Reading an antibody interface with a UPF0102 protein

The target is the UPF0102 protein D3Z36_07980 from Bacillota. Its binding site combines one face of a helix with neighbouring strands and loops, mixing hydrophobic patches with charged side chains.

Target sequence: MAGAKHNQRAKGMQYEKLAAEFLEQKGFQVLQHNFYSRYGEIDLIARDEGYLVFVEVKYRESSRSGYPLEAVDGRKRRKICRTADAYCLRYGYSEGTPCRFDVVGIRGDEIIHILDAFEYVR

The binder is an antibody Fv, with its heavy chain (HC) and light chain (LC) each numbered sequentially.

Starting design: VH: QVQLVQSGAEVKKPGASVKVSCKASGYTFTSHGINWVRQATGQGLEWMGWITPSRGVSGYAQKFQGRVTMTRNTSISTAYMELSSLRSEDTAVYYCARINKDLGPYAFAYWGQGTTVTVSS VL: QSVLTQPPSVSAAPGQKVTISCSGSSSNIGRFSVSWYQQLPGTAPKLLIYDSDKRNSGIPDRFSGSKSGTSATLGITGLQTGDEADYYCGTRTDSNENIGVFGGGTKLTVL

Backbone model:
């Protein structure tokens, strides 16, 4: 692993931990951080109101970024959905289990939670 | 026993700012978010935003974005809400509130006693 | 202008039953659980009902909640003079930031 990639992963893990704390303080039950499959990765997995929630964490450093949080593109959506399928299979969640795909955006001191940021795609 | 104790009443002129405090006790302060809710006289409850005391990260209702700042001092288990550029319609009782995680999201089981802010010329 | 609509007032005699409605939409009540709060004069709100139909600790069983479609209902039986208060429903929305919302409130008068 290159040192620059290690620094980006360490920074990303810091923001994912902050997002998990945020969700827990909202009353979510965070089940897992950083679930990996052969298809991709999911930053956080949680339960909310009977839903199994798959969470993508996005971040920008404060005013210097200058850009809004970007939407999750179609290729990334497919990777997340395949990884969610793998998670459900591994931990015994049925196909009828209510699922949701959310985004938590962090920009400086502020945090935004976008519920149902995208629908499941095959 | 969870308690949220707020600062005393404030009288302000239009254009000023107000900073309300909320001192928490009876639990680990950094384990739960603090929400702020206001109530104008004879009106309903209005959610303003929250802060995560562990990291000081906040989220605000769009109506208050740009005028509200929520902060905390973890060493004294105290959260703060500051509202700037006050107008007469900001006259309200301001509450801090905390959820009970076992009851689910937005189940506000714990409330401060309220802080009356009056904005008058 | 509240997104959750409640009747402004209801009244009933001691010992009777009253219901208080809370009407929303598919983006709030139709999707998320509902909480109910009692606010006695000059006091902070008190959580009565959570998860649409569950009583908070210490709340008598004459208080009940239900939800159907995009509406929720608070029921109070065996009405007492001490129940005279303002009552609020609360939930959240599926809008950005997943913010909390409250009904406009219902004043209960016990005659």
């Amino acid at each position: 692993m290159a040192g620059a990639k290690h620094n980006q992963r360490a920074k990303g893990m810091q923001y994912e931990k902050l997002a998990a704390e945020f969700l827990e303080q909202k009353g979510f039950q965070v089940l897992q951080h950083n679930f990996y499959s052969r298809y991709g990765e999911i930053d956080l997995i949680a339960r909310d109101e009977g839903y199994l929630v798959f969470v993508e964490v996005k971040y920008r450093e404060s005013s210097r970024s200058g850009y809004p949080l970007e939407a999750v593109d179609g290729r990334k959506r497919r990777k997340i959905c395949r990884t969610a399928d793998a998670y459900c299979l591994r931990y015994g969640y049925s196909e009828g289990t209510p699922c949701r795909f959310d985004v938590v955006g962090i920009r400086g001191d502020e945090i935004i939670h976008i519920l149902d940021a995208f629908e499941y795609v095959r | 026993q969870v308690q949220l104790v707020q600062s005393g009443a404030e009288v302000k002129k239009p254009g000023a700012s107000v900073k309300v405090s909320c001192k928490a006790s009876g639990y680990t302060f950094t384990s739960h978010g603090i929400n702020w809710v206001r109530q104008a006289t004879g009106q309903g409850l209005e959610w303003m935003g929250w802060i995560t005391p562990s990291r000081g990260v906040s989220g605000y209702a769009q109506k208050f974005q740009g005028r509200v700042t929520m902060t905390r001092n973890t060493s004294i288990s105290t959260a703060y809400m500051e509202l700037s550029s006050l107008r007469s319609e900001d006259t309200a009782v301001y509450y801090c509130a905390r959820i009970n995680k076992d009851l689910g999201p937005y189940a506000f089981a714990y409330w401060g006693q309220g802080t009356t802010v009056t904005v008058s010329s | 202008q509240s997104v959750l609509t409640q009747p402004p007032s209801v009244s009933a005699a001691p010992g009777q039953k009253v219901t208080i409605s809370c009407s929303g939409s598919s983006s709030n009540i139709g999707r998320f659980s509902v909480s109910w709060y009692q606010q006695l004069p000059g006091t902070a709100p008190k959580l009565l009902i959570y998860d649409s139909d569950k009583r908070n600790s210490g709340i008598p069983d004459r208080f009940s909640g239900s939800k159907s479609g995009t509406s929720a209902t608070l029921g109070i039986t065996g009405l007492q003079t001490g129940d005279e208060a303002d009552y609020y429903c609360g939930t959240r929305t599926d809008s950005n930031e997943n913010i909390g919302v409250f009904g406009g409130g219902t004043k209960l008068t016990v005659l």

All structures and outcomes here are computed predictions, plausible but untested by experiment. Binder residues carry an HC or LC label, and unlabelled residues belong to the target. Each variant is made from the current lead, initially the starting design.

Does the variant with HC S31D and HC Y106F enhance binding? No, it is predicted to reduce binding. HC Ser31 and HC Tyr106 only graze the target's Gln25 and Lys26, respectively. One edit adds a charge and the other removes a hydroxyl, but the variant cannot be placed reliably on the target, so the cause stays open.

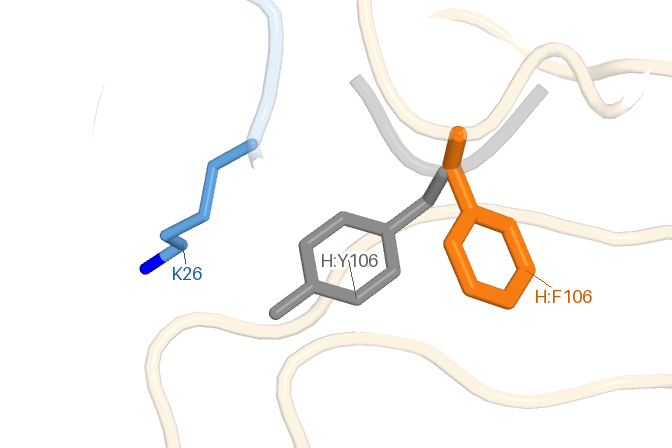
HC Y106F beside target Lys26, with the old side chain gray, the new one orange and the target blue. Throughout, dashed lines are the polar contacts of just the one model drawn; some don't hold up in repeat predictions, and the text doesn't count them.

If you tried LC N98D, what would you anticipate? Essentially no change in predicted binding. In CDR-L3, LC Asn98 brushes Lys26, His113 and Leu115. Aspartate forms a salt bridge with Lys26, hydrogen bonds to His113 and packs against His113 and Leu115. Perhaps the cost of stripping water from the new charge cancels these gains. The edit is not kept.

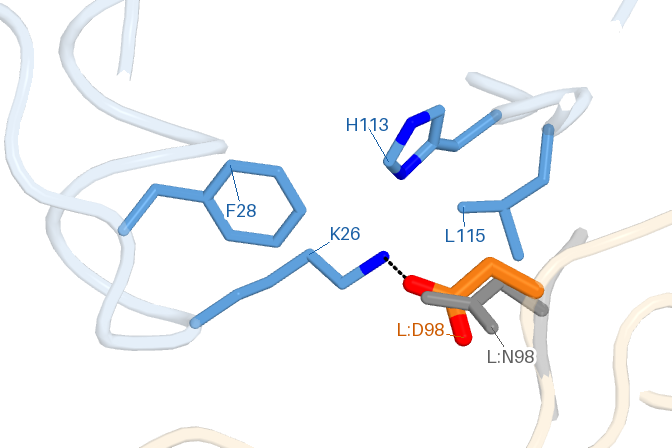
LC N98D with target Lys26, Phe28, His113 and Leu115.

Where does the variant with HC R55S and LC D53N land relative to the current lead? Above it in the predictions, and both edits carry forward. HC Arg55 in CDR-H2 rests on Leu18 and forms a salt bridge with Glu21, but also sits near the positive Lys17. Serine only skims Leu18 and Glu21, so relief from repulsion may outweigh the lost bridge. LC position 53 makes no lasting contact before or after, though removing its charge could also contribute.

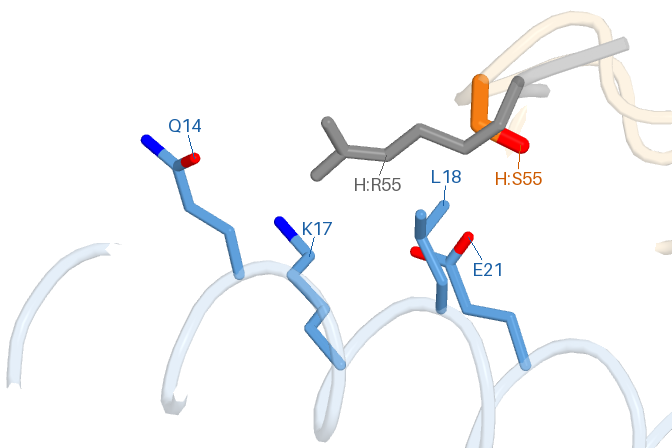
HC R55S with target Gln14, Lys17, Leu18 and Glu21.

Does LC N56P weaken the interaction? Yes, the modelled interaction weakens, and the current lead stands. Neither residue at this CDR-L2 position steadily touches the target, and HC Pro105 even gains packing against Gly27. The contacts do not explain the decline.

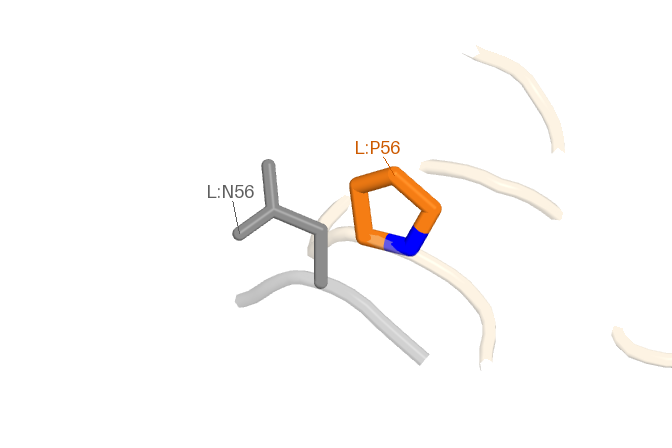
LC N56P, with no target residue near enough to draw.

Now HC S54V with LC F32Y: gain, loss or wash? A large predicted loss, with no dependable bound structure. HC Ser54 hydrogen bonds to Glu21, which a valine side chain cannot do. LC Phe32 in CDR-L1 lies against Glu49 and Leu115, where tyrosine's hydroxyl may lack room. Either edit could be responsible.

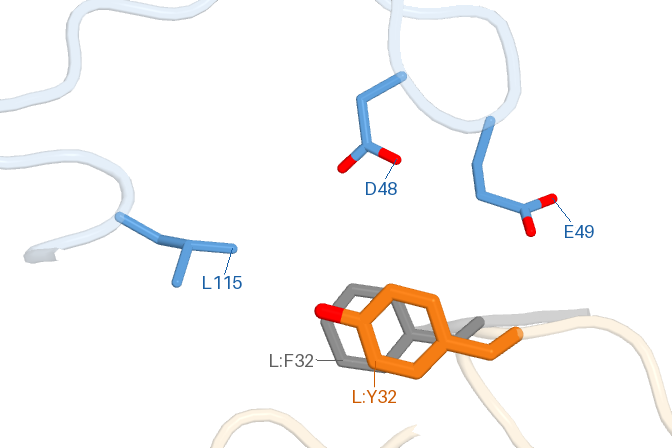
LC F32Y with target Asp48, Glu49 and Leu115.

Does pairing LC R92N with LC N96P enhance binding? No, predicted binding falls sharply, and the binder's placement becomes uncertain. LC Arg92 forms a salt bridge with Asp48, lies along Lys26 and hydrogen bonds to that lysine's backbone. Asparagine has neither its charge nor its reach. LC Asn96 packs against Ile112 and His113 and hydrogen bonds to the His113 backbone, whereas proline has no donor to offer. The pair plausibly loosens CDR-L3 at both places.

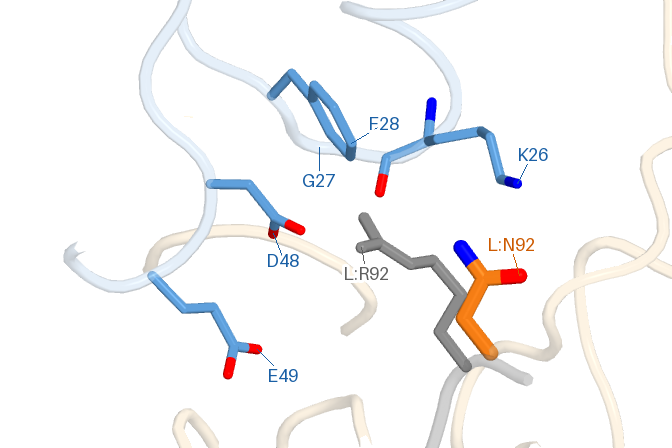
LC R92N with target Lys26, Gly27, Phe28, Asp48 and Glu49.

What would you expect from HC T52Y together with LC F32R? A steep predicted decline. HC Thr52 sits against Glu21 on the helix, where a tyrosine ring may be too bulky. Arginine replaces the flat face that LC Phe32 offers Glu49 and Leu115 with a flexible, charged chain. Without a trustworthy complex, both explanations remain inferences.

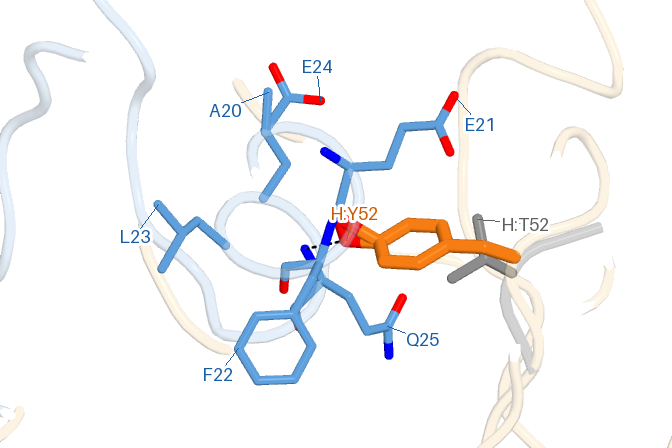
HC T52Y beside the target stretch from Ala20 to Gln25.

Where does HC T52Y land when its partner is LC S33R? Far below the current lead, the prediction says, with no settled binding arrangement. LC Ser33 holds Glu49 through backbone and side-chain hydrogen bonds, a close geometry that arginine may spoil despite its complementary charge. Replacing the threonine beside Glu21 with tyrosine is again suspect, but that edit has not been isolated.

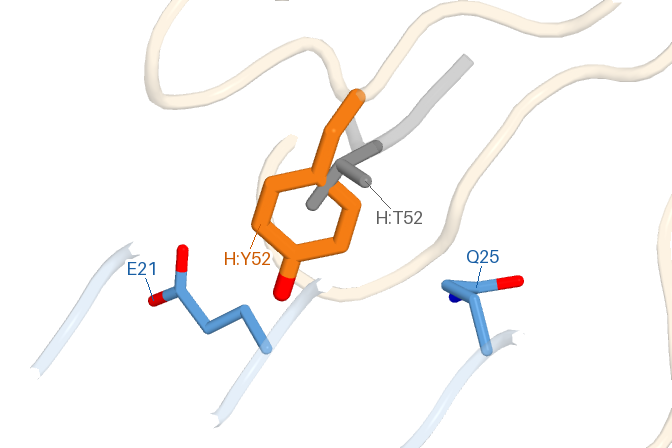
HC T52Y with target Glu21 and Gln25.

Do LC F32Y and LC N96D together weaken the interaction? Yes, it is predicted to weaken greatly, and no clear complex emerges. Aspartate resembles LC Asn96 in shape but lacks the amide that can donate a hydrogen bond to the His113 backbone. Tyrosine again alters the ring lying against Glu49 and Leu115. Even conservative edits may upset a close fit, though their shares cannot be separated here.

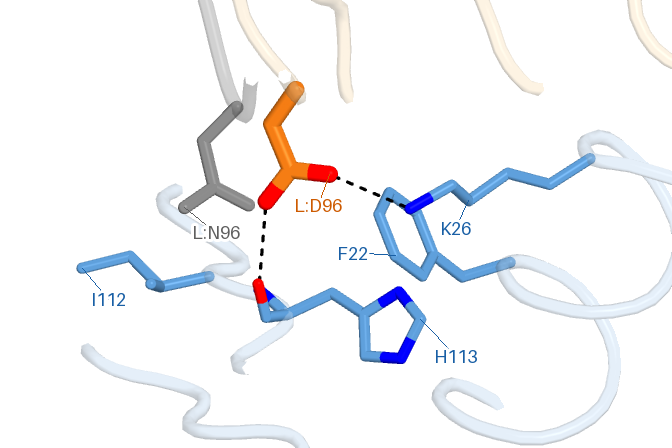
LC N96D with target Phe22, Lys26, Ile112 and His113.

A quick check on HC V57N with HC G104F: gain, loss or wash? A heavy computed loss, leaving the bound position unresolved. HC Val57 covers Leu18 and Ile111, a hydrophobic patch that probably suits polar asparagine poorly. HC Gly104 in CDR-H3 just reaches Gly27, and phenylalanine could crowd that spot or restrict the loop's shape.

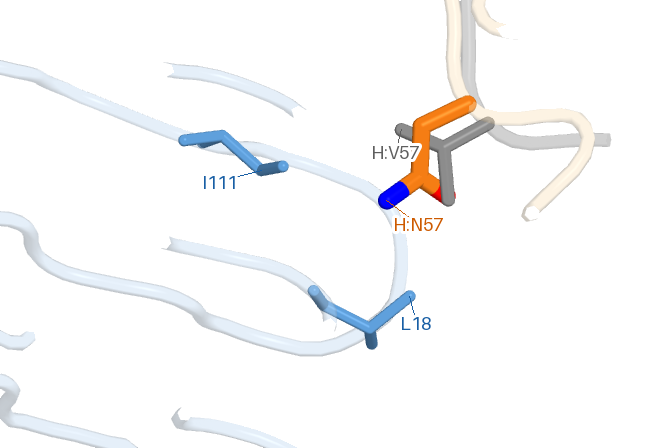
HC V57N, overlaid on the current lead's pose, with target Leu18 and Ile111.

Does the variant with HC W50H and LC R31L bind more strongly? No, it is expected to bind much less well, and it finds no convincing placement. HC Trp50 spreads across Phe22 and Gln25, which the smaller histidine would probably cover less fully. LC Arg31 packs against Leu115 and forms a salt bridge with Asp116, although it lies near the target's Arg100. Leucine would remove that repulsion but also give up the bridge.

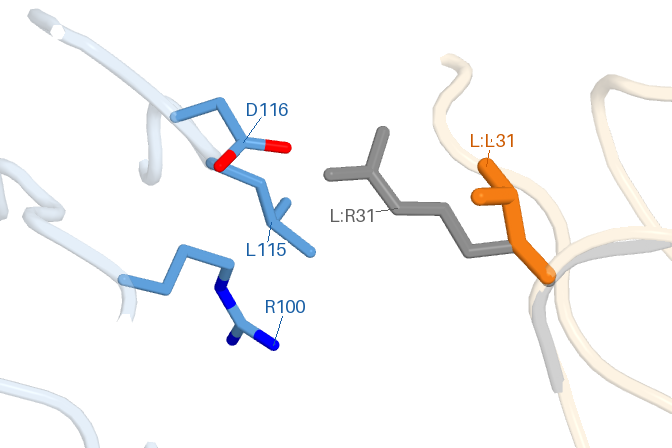
LC R31L, overlaid on the current lead's pose, with target Arg100, Leu115 and Asp116.

Suppose you tried HC S54L with LC R92A: what would follow? A large decline in predicted binding, with no reliable structure to inspect. Leucine cannot keep the serine's hydrogen bond to Glu21, and alanine cannot reproduce the arginine's hold on Lys26 and Asp48. Both positions have now appeared in two poor pairs, which suggests, without proving, that their polar contacts matter.

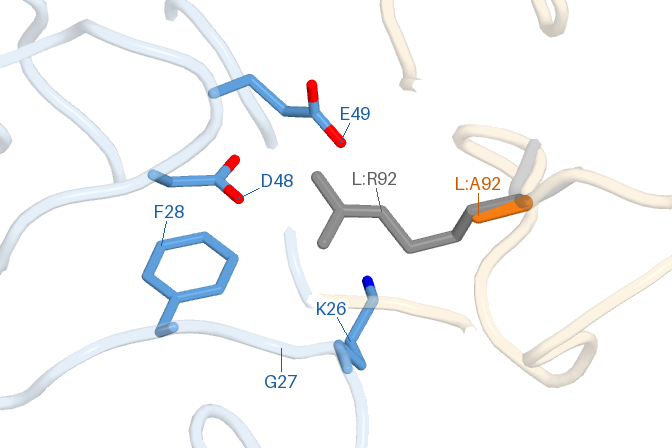
LC R92A, overlaid on the current lead's pose, with target Lys26, Gly27, Phe28, Asp48 and Glu49.

Where does the variant with HC T52L and LC N56P land? Far above the current lead in predicted binding, so both edits carry forward. HC Thr52 packs only against Glu21, while leucine also reaches Phe22 and Gln25. Its flexible hydrophobic side chain seems to fill a space that threonine leaves open and tyrosine may overfill. LC Pro56 still has no steady contact and was unfavourable alone, so leucine probably deserves the credit.

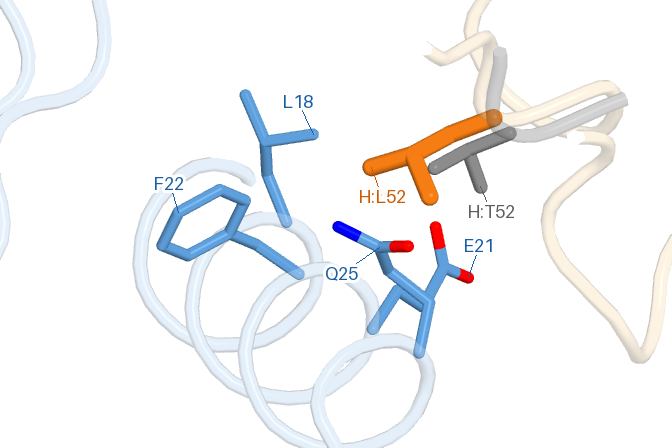
HC T52L with target Leu18, Glu21, Phe22 and Gln25.

Does HC P105V weaken the interaction? No, the modelled interaction tightens, and this variant becomes the current lead. Proline lightly touches Gly27, and valine is only marginally in contact with Gly27 and Glu49. Elsewhere, however, HC Asn35 gains a hydrogen bond to Gln25. Releasing proline's constraint on CDR-H3 may let the heavy chain settle better against the helix.

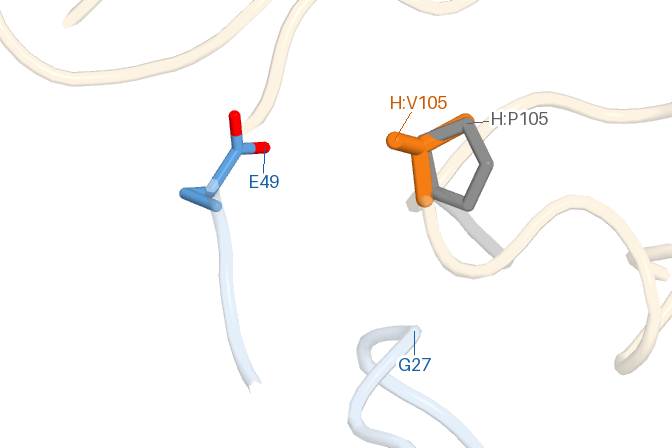
HC P105V with target Gly27 and Glu49.

And HC Y106R: gain, loss or wash? A predicted loss, so tyrosine stays. HC Tyr106 now packs against Gln25 and Lys26. Arginine keeps the Lys26 contact and hydrogen bonds to the Gln25 backbone, while HC Val105 gains a backbone hydrogen bond with Gly27. Yet packing disappears between HC Val57 and Ile111, LC Arg92 and Lys26, and LC Ile99 and Phe22. The new bonds apparently do not repay the looser fit elsewhere.

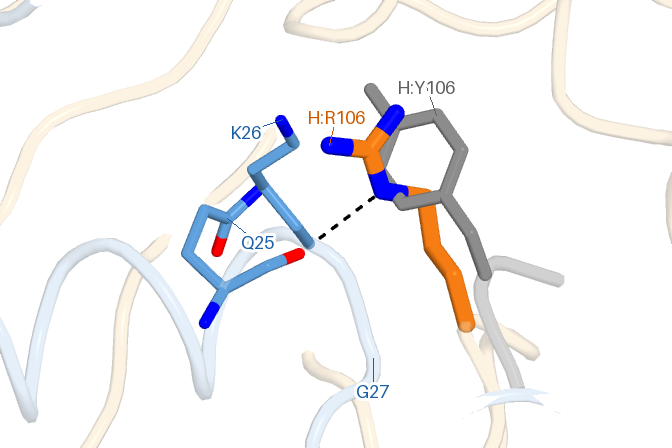
HC Y106R with target Gln25, Lys26 and Gly27.

Does combining LC F32M with LC N96S enhance binding? No, predicted binding is about the same, and neither edit is kept. Methionine retains the packing against Glu49 but not Leu115. Serine gives up packing against His113, yet keeps the Ile112 contact and the hydrogen bond to the His113 backbone. Meanwhile HC Trp50 gains packing against Ile111, and HC Lys101 loses it against Glu24. Preserving a nonpolar side chain and a hydrogen-bond donor may be why this pair is tolerated.

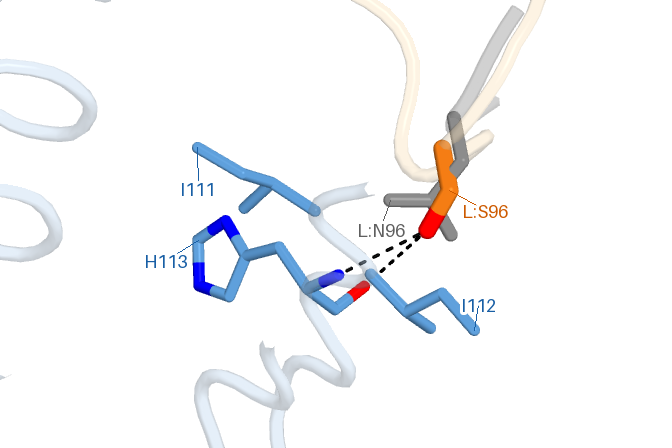
LC N96S with target Ile111, Ile112 and His113.

What would you anticipate from HC S55L with LC F32E? A decline in computed binding, leaving the current lead in place. HC Ser55 hardly reaches Leu18, whereas leucine packs against both Gln14 and Leu18. Glutamate, however, trades the packing of LC Phe32 against Glu49 and Leu115 for a negative charge beside Asp48 and Glu49. That repulsion is a likely cause, though neither edit is tested alone.

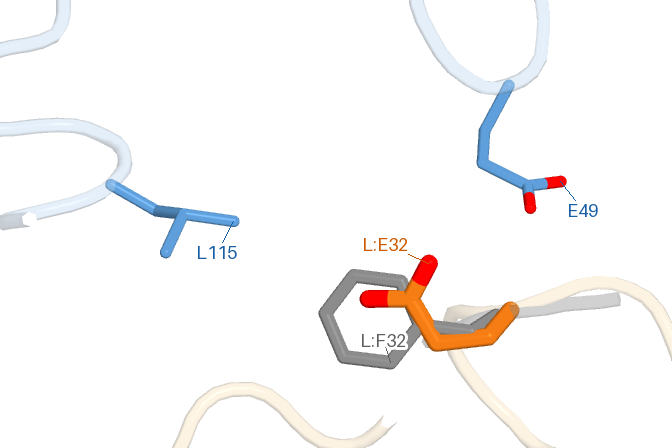
LC F32E with target Glu49 and Leu115.

The best design overall carries HC T52L, R55S and P105V with LC D53N and N56P. It is predicted to bind far better than the starting design, and its interface is modelled with confidence.

Final design: VH: QVQLVQSGAEVKKPGASVKVSCKASGYTFTSHGINWVRQATGQGLEWMGWILPSSGVSGYAQKFQGRVTMTRNTSISTAYMELSSLRSEDTAVYYCARINKDLGVYAFAYWGQGTTVTVSS VL: QSVLTQPPSVSAAPGQKVTISCSGSSSNIGRFSVSWYQQLPGTAPKLLIYDSNKRPSGIPDRFSGSKSGTSATLGITGLQTGDEADYYCGTRTDSNENIGVFGGGTKLTVL

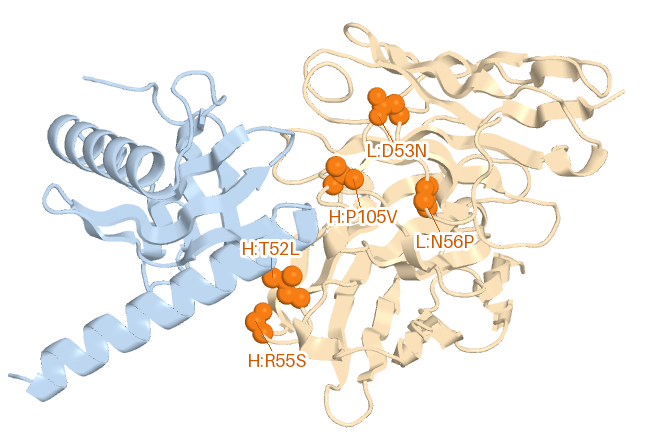
The whole final complex, with the target pale blue, the binder pale orange and side chains that differ from the start as orange spheres.

So what does this target want from a binder? Along its helix, the predictions favor close packing: a broad ring at HC 50 and leucine at HC 52 over Phe22 and Gln25, a small hydrophobic residue at HC 57 against Leu18 and Ile111, and tyrosine at HC 106 beside Lys26. Polar partners surround this packing, with HC Ser54 meeting Glu21, HC Asn35 meeting Gln25 and HC Lys101 meeting Glu24. Valine is preferred to proline at HC 105, and a neutral serine appears to suit HC 55.

From the light chain, the predictions favor arginines at LC 31 and LC 92 for Asp116 and Asp48, a small hydrogen-bonding residue at LC 33 for Glu49, nonpolar side chains at LC 32 and LC 99, and a donor at LC 96 for the His113 backbone. Much of this evidence comes from paired edits, so the cautions are provisional: avoid tyrosine at HC 52, charge or tyrosine at LC 32, the removal of established polar partners, and new hydrogen bonds that come at the cost of packing elsewhere.